Substitutions in a nanobody designed against alkylmercury lyase

Target, alkylmercury lyase: MSFELRTTPGCPNSSPALELFHAALRAEGLDPGLVTVLELTSEAEAAALQFHGSPSFISDGRDLFPSAAGTGLSCRVYPTGSGLSGLPSLESLRTGVRGPGAAA

Starting nanobody, numbered sequentially along the chain: EVQLVESGGGLVQPGGSLTLSCAASGSISSFLAMAWYRQAPGKKRELVAGILRDGTTRYMDSVKGRFTISRDNAKNSVYLQMNSLRAEDTAVYYCAAFSALRTLKEYWGQGTLVTVSS

The predicted pose of the binder on its target:
Amino acid sequence: MSFELRTTPGCPNSSPALELFHAALRAEGLDPGLVTVLELTSEAEAAALQFHGSPSFISDGRDLFPSAAGTGLSCRVYPTGSGLSGLPSLESLRTGVRGPGAAA
Amino acid sequence: EVQLVESGGGLVQPGGSLTLSCAASGSISSFLAMAWYRQAPGKKRELVAGILRDGTTRYMDSVKGRFTISRDNAKNSVYLQMNSLRAEDTAVYYCAAFSALRTLKEYWGQGTLVTVSS
């Protein structure tokens, strides 16, 4: 089981996203050291890796928040209970890192 | 350092087929993704087809149903089967690979020309 935080250079949400990923993993009893930060710098990388904007949260090669938006190096928005945000809620990220078969 | 070499380009009539091959100088099994890009004169380079390490594929809309990307880890090769070719598919096709051992790295071939013309 591997986790990646994919970001772009200078994204203001990179550090808060990493903190959130760590918090979600700790809350689920997983090692925060499982997270690798991967910085994307080109549109070619974004297209090939199906990157829909910074930050993106990846588990075993899959985006935890699937998106129909185009790929690119732009900032990403997440729906939350209080509206659109640059980060997902902690609870939605916890659900994602828990996985479909880990609901116990 | 990985080197990528494309082959299989050439002149083909509209409606014809070609198979592009990309041979890597080393193992491809650890790459996050491999992909084919193309660039026509005066246009931006664009993703044609990509394949992730887990085998998930993606295609640009105009080639869906006509092109198929595949990977053979044992031969360290990636292929693009191109069917029902159209004049608009004329371009230099590039193989690319994306690795993230410590940082994300891009590897590019030198390109192979595909010309679709009567």
């Amino acid at each position: 089981m591997s986790f990646e935080l994919r970001t772009t250079p200078g994204c203001p949400n990179s550090s808060p996203a990493l903190e959130l990923f760590h918090a979600a993993l700790r809350a689920e009893g997983l090692d925060p050291g499982l997270v690798t930060v991967l910085e994307l710098t080109s549109e070619a990388e974004a297209a090939a890796l199906q990157f829909h904007g910074s930050p993106s949260f990846i588990s075993d090669g899959r985006d935890l928040f699937p998106s129909a938006a185009g790929t690119g190096l732009s900032c990403r928005v997440y729906p939350t209970g209080s509206g659109l945000s640059g980060l997902p809620s902690l609870e939605s990220l916890r659900t994602g890192v828990r996985g479909p078969g880990a609901a116990a | 350092e990985v080197q990528l070499v494309e082959s299989g380009g050439g002149l083909v009539q509209p409606g014809g087929s070609l198979t592009l091959s990309c041979a890597a100088s080393g193992s491809i099994s650890s790459f996050l993704a491999m992909a084919w890009y193309r660039q026509a004169p005066g246009k931006k380079r664009e993703l044609v087809a990509g394949i992730l390490r887990d085998g998930t594929t993606r295609y640009m809309d105009s080639v869906k149903g006509r092109f198929t990307i595949s990977r053979d880890n044992a031969k360290n090769s990636v292929y693009l089967q191109m069917n029902s070719l159209r004049a608009e598919d004329t371009a230099v096709y590039y193989c690319a690979a994306f690795s993230a051992l410590r940082t994300l790295k891009e590897y590019w071939g030198q390109g192979t020309l595909v010309t679709v013309s009567s």

Every structure here, and every call on whether a substitution helps, harms or leaves binding alone, comes from computation rather than measurement.

The first variant carries L52T, in the nanobody's CDR2, and is predicted to weaken binding relative to the starting design. L52 lies at the fringe of the interface, brushing target residues A48, L49 and Q50. Threonine stays in faint contact with A48 and Q50 but no longer reaches L49. A shorter, more polar side chain is probably a poorer neighbor for that leucine, though such light contacts make this a tentative explanation. The starting design remains the baseline, the best design so far and the one on which the next variant is built.

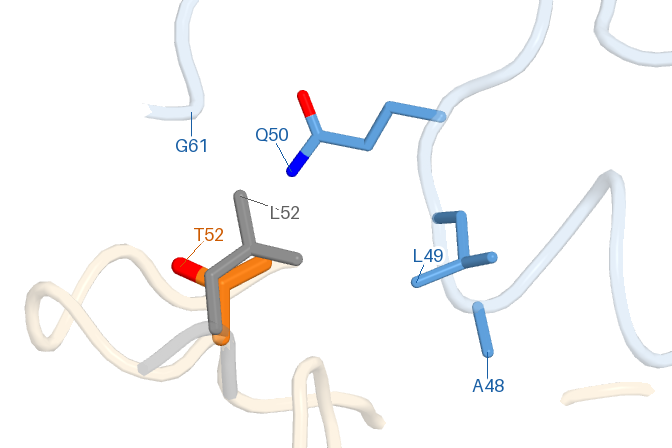
L52T beside target residues A48, L49, Q50 and G61, with the old side chain in gray, the new one in orange and the target's residues in blue. Each close-up shows one of several predicted models, with close polar atoms joined by dashes; the text goes by what most predictions agree on, which may be fewer bonds.

D54I, also in CDR2, is predicted to strengthen binding. The aspartate only grazes target R62, whereas isoleucine rests against both G61 and R62 in a target loop. Nanobody L52 also settles into firmer contact with target L49. An acid might seem the natural partner for an arginine, but a glycine backbone and the aliphatic stem of an arginine offer a surface that a branched hydrocarbon can cover. The gain plausibly comes from this packing together with the better seating of L52. D54I is carried forward into the baseline.

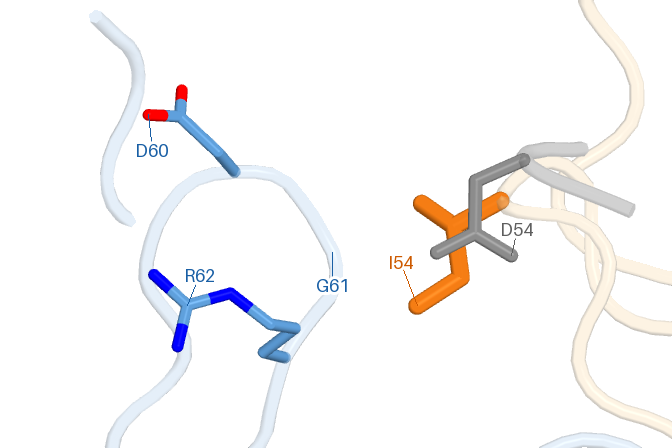
D54I with target residues D60, G61 and R62.

Added to that baseline, the CDR2 substitution R58H is predicted to improve binding further. Arginine lies against target Q50. Histidine keeps that contact and adds hydrogen bonds to the backbone of A47 and A48, near the end of a target helix. Backbone carbonyls in the last turn of a helix often lack partners within it, and the compact imidazole ring appears to put a polar group at a suitable distance from this stretch. The baseline now carries D54I and R58H.

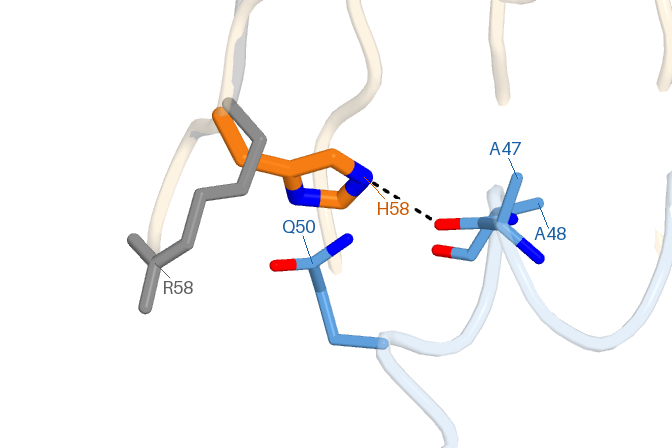
R58H with target residues A47, A48 and Q50.

L52T, repeated on the updated baseline, is again predicted to diminish binding. Here the leucine sits squarely against target L49, and threonine gives that up for a glancing contact with A48. The loss of a hydrophobic pairing between two leucines is the likely cost, and it is easier to see than in the starting design. L52 stays.

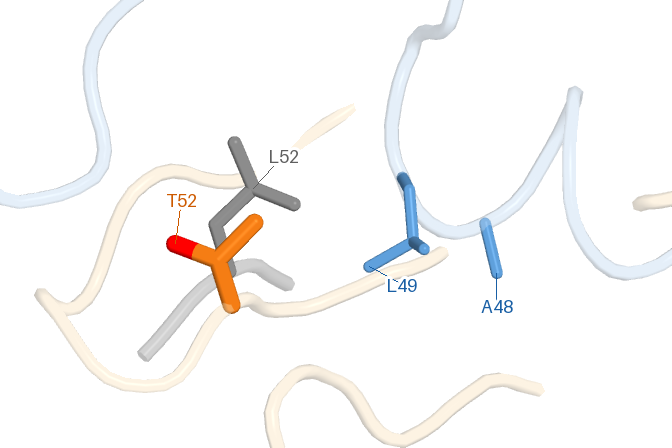
L52T on the updated baseline, with target residues A48 and L49.

In CDR3, E106S is predicted to leave binding about the same. The glutamate forms a hydrogen bond with target S42 and lies against E45, which brings two negative charges close together. Serine makes no lasting contact with the target. One reading is that losing the hydrogen bond and packing roughly cancels the relief from charge repulsion. With no clear gain, the baseline keeps E106.

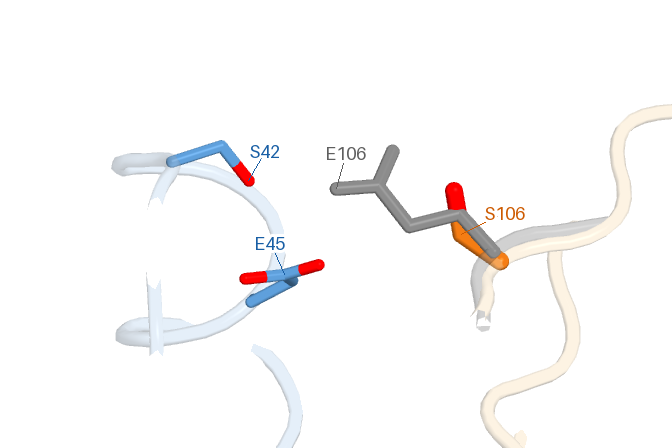
E106S with target residues S42 and E45.

Predicted binding is also essentially unchanged by S99A, another CDR3 substitution. Neither serine nor alanine engages the target in a sustained way, so removing the hydroxyl takes nothing directly from the interface. The neighboring nanobody residue A100 does lose its contact with target L38, which suggests that this small contact contributes little. The substitution is not adopted.

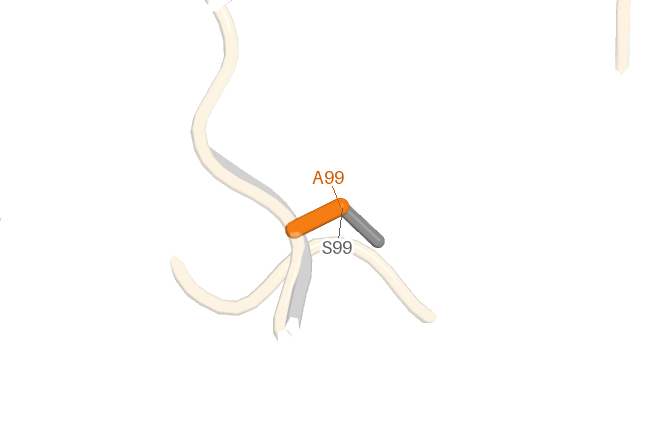
S99A, with no target residue near enough to be drawn.

The CDR1 variant F31I is predicted to preserve binding at about the baseline level. Position 31 has no persistent target contact with either phenylalanine or isoleucine. Belonging to a CDR does not by itself put a side chain in the interface, and this exchange of hydrophobic residues seems to go unfelt there. F31 is retained.

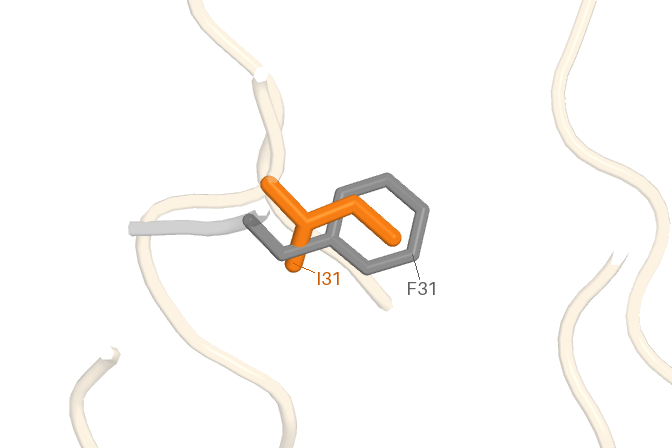
F31I, where no target residue lies close enough to appear.

Back in CDR2, I54K is predicted to impair binding. Isoleucine covers target G61 and R62, while lysine leaves both and leans on D60 instead. Although lysine and aspartate carry opposite charges, the modelled contact is packing and not a salt bridge. The flexible lysine probably fits the loop less snugly, and its charge may be unwelcome so near R62. The baseline keeps I54.

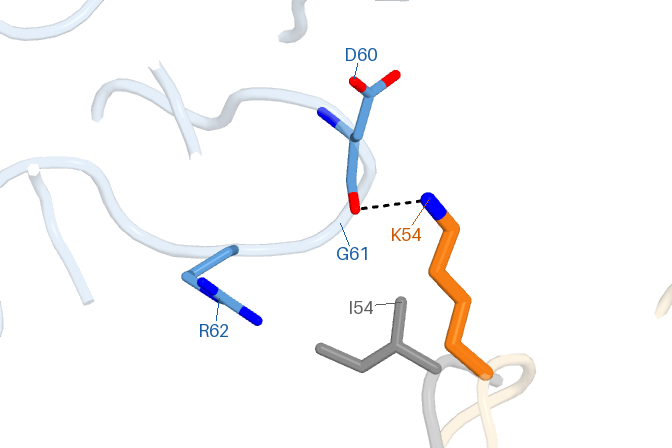
I54K with target residues D60, G61 and R62.

F98M, in CDR3, is predicted to weaken binding sharply. F98 lies across A44, E45 and A48 on the face of the target helix, where the two small alanines leave room for a broad ring to come close. With methionine the complex cannot be modelled reliably, so there are no new contacts to compare. Methionine is hydrophobic too, which suggests that the site needs the flat, rigid shape of the ring as well as its nonpolar character. F98 stays.

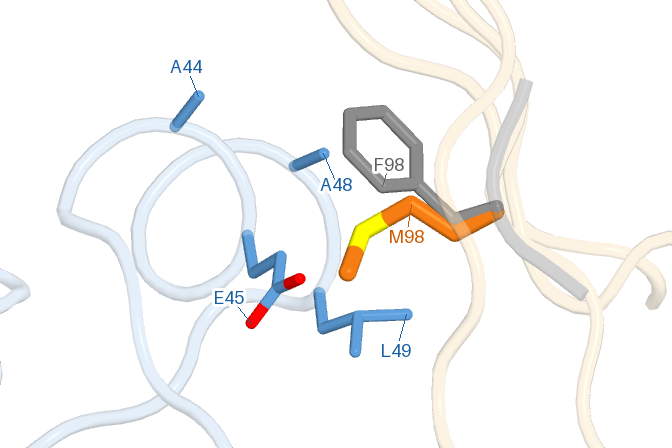
F98M laid onto the baseline's pose, with target residues A44, E45, A48 and L49.

I54D returns the starting residue to this CDR2 position, now alongside H58, and is predicted to diminish binding. The aspartate forms a salt bridge with target R62 in place of isoleucine's packing against G61 and R62. Nanobody H58 shifts as well, gaining a contact with target A48 and a hydrogen bond to Q50 while losing its bond to the backbone of A47. A surface salt bridge competes with water and may be worth less than the packing it replaces, though the rearrangement at H58 could share the blame. The baseline is unchanged.

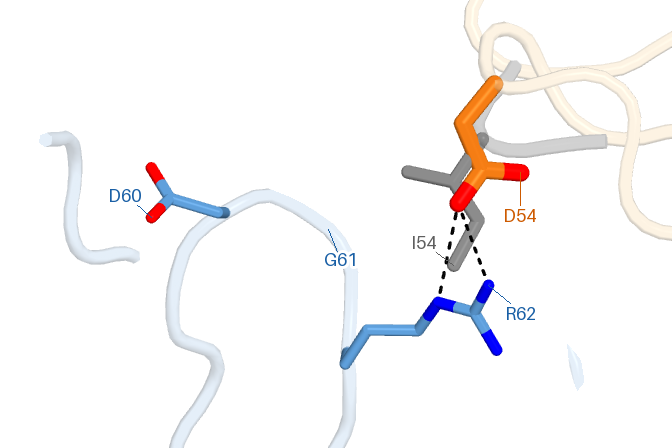
I54D with target residues D60, G61 and R62.

A large loss of binding is predicted for H58L in CDR2. Histidine bonds to the backbone of target A47 and A48 and rests on Q50, and a leucine side chain has no way to form such hydrogen bonds. The variant yields no trustworthy bound arrangement. Since arginine also lacks these bonds in the model and fares worse than histidine, they are a likely reason for the preference at this position. H58 is kept.

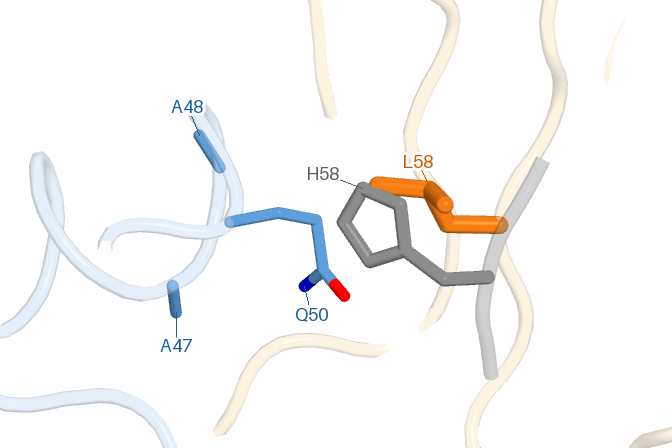
H58L with target residues A47, A48 and Q50.

Trimming the CDR2 isoleucine with I54A is predicted to weaken binding. Alanine loses the contacts with target G61 and R62 and makes no stable ones in their place. Because it introduces no charge, it helps in interpreting the lysine and aspartate variants: all three lack isoleucine's close fit over G61 and R62. The position seems to need enough nonpolar bulk to reach that surface, and I54 remains.

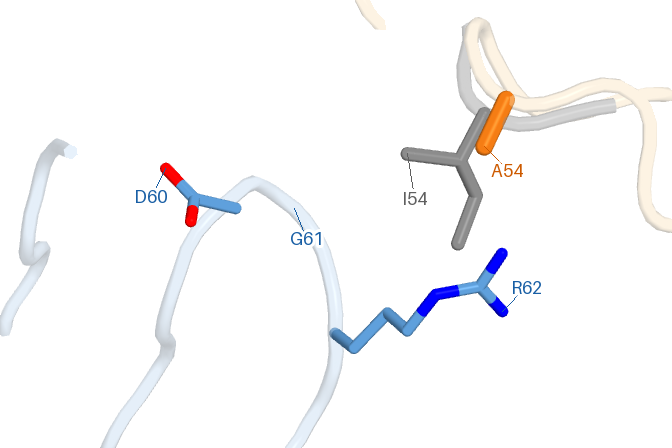
I54A with target residues D60, G61 and R62.

The CDR3 substitution F98V is predicted to impair binding severely. It removes the ring that spans target A44, E45 and A48, and no dependable placement of the nanobody emerges. Valine is short and branches next to the backbone, so it probably cannot cover the same stretch of helix. Taken with F98M, this suggests that neither a flexible nor a compact nonpolar side chain stands in for the ring. The baseline keeps F98.

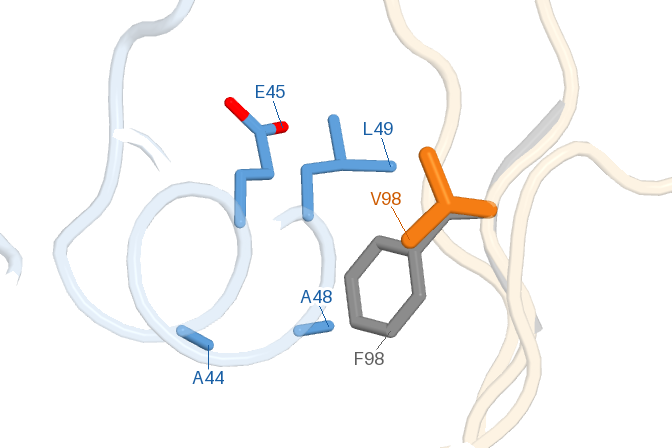
F98V laid onto the baseline's pose, with target residues A44, E45, A48 and L49.

L52V, in CDR2, is predicted to diminish binding. Like threonine, valine loses the contact with target L49 and only skims A48. Valine has nearly the shape of threonine without the hydroxyl, so their shared outcome points to insufficient reach more than to polarity. L52 stays in the baseline.

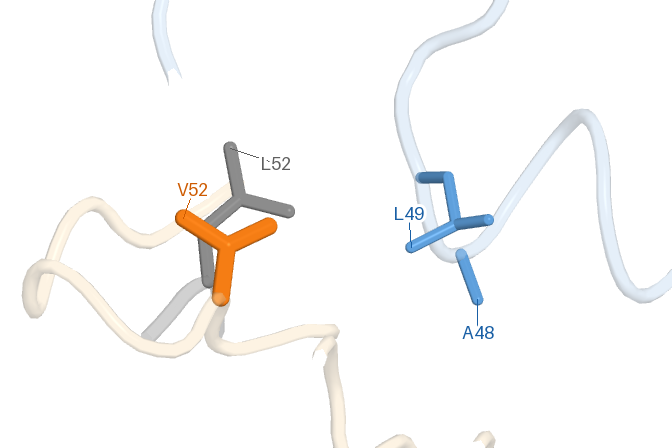
L52V with target residues A48 and L49.

Reversing a CDR3 charge with E106R is predicted to weaken binding greatly. The glutamate bonds to target S42 and sits close to E45, so an arginine might be expected to turn repulsion into attraction. Instead, the variant has no reliably modelled complex, and contacts cannot explain the result. As serine is tolerated here, losing the glutamate's interactions is unlikely to be the whole cause, and arginine's bulk or charge may be hard to accommodate. The substitution is dropped.

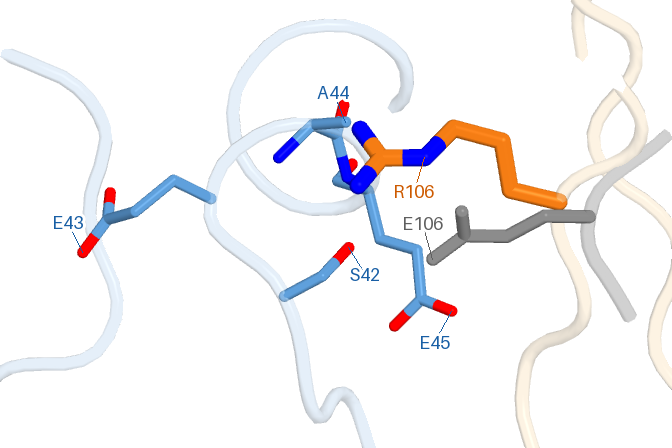
E106R laid onto the baseline's pose, with target residues S42, E43, A44 and E45.

L104F, also in CDR3, is predicted to impair binding by a wide margin. Leucine nestles among target L38 and L40 on a strand and E45 and L49 on the helix. Phenylalanine makes only fleeting contact with E39, T41 and E45. Elsewhere, nanobody E106 stops resting against E45, and a new contact between nanobody A33 and target L49 does not make up the difference. The larger, rigid ring apparently fails to fit the largely hydrophobic space between strand and helix. L104 is retained.

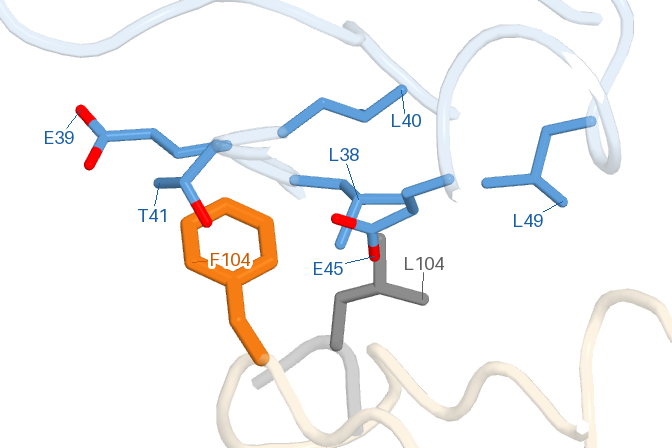
L104F with target residues L38, E39, L40, T41, E45 and L49.

In CDR1, L32W is predicted to diminish binding steeply. L32 lies against target L49, which nanobody L52 and L104 also contact. With tryptophan, the position of the nanobody on the target becomes too uncertain for contacts to be read. Crowding by the much larger indole ring around L49 is a plausible cause, but only an inference. The baseline keeps L32.

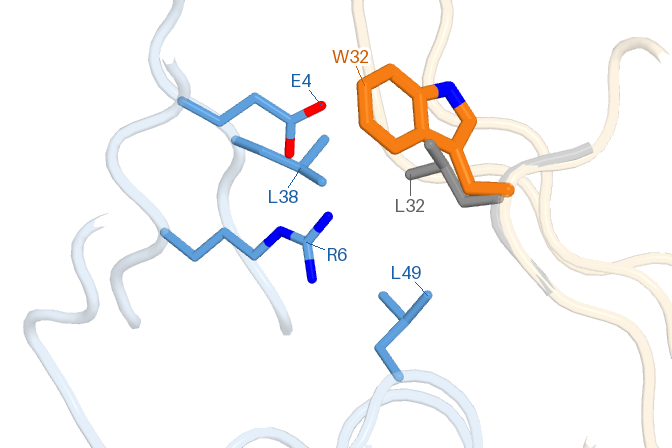
L32W laid onto the baseline's pose, with target residues E4, R6, L38 and L49.

The best design overall is the starting nanobody with D54I and R58H. It is predicted to bind much more strongly than the start, and its interface is modelled with confidence.

Final nanobody: EVQLVESGGGLVQPGGSLTLSCAASGSISSFLAMAWYRQAPGKKRELVAGILRIGTTHYMDSVKGRFTISRDNAKNSVYLQMNSLRAEDTAVYYCAAFSALRTLKEYWGQGTLVTVSS

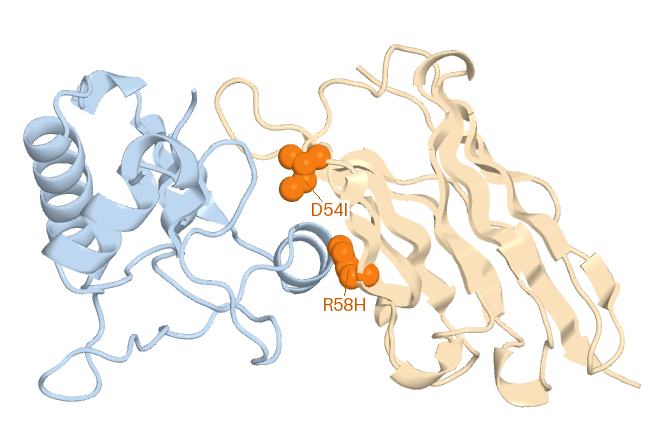
The whole final complex, with the target in pale blue, the nanobody in pale orange and the side chains introduced by D54I and R58H as orange spheres.

The predictions favor a binder that covers the target helix from A44 to L49 with closely fitted, mostly nonpolar side chains. On the nanobody, that means phenylalanine at 98 across the helix face, leucine at 104 between helix and strand, and leucines at 32 and 52 against target L49. In CDR2 they also favor histidine at 58, for its hydrogen bonds to the backbone of target A47 and A48, and a sizeable hydrophobic residue such as isoleucine at 54, over target G61 and R62. Nanobody A33 and the framework residues Y37, L47 and W108 contact the helix too, but no variant tests them.

The substitutions tried at nanobody positions 31 and 99 make little predicted difference, and 106 accepts serine but not arginine. The other changes to avoid, on these predictions, are removing the ring at 98, putting large aromatics at 32 or 104, shortening 52, making 54 small or charged, and giving up the hydrogen bonding at 58. At this site, a good fit in size and shape appears to count for more than placing an opposite charge beside a charged target residue.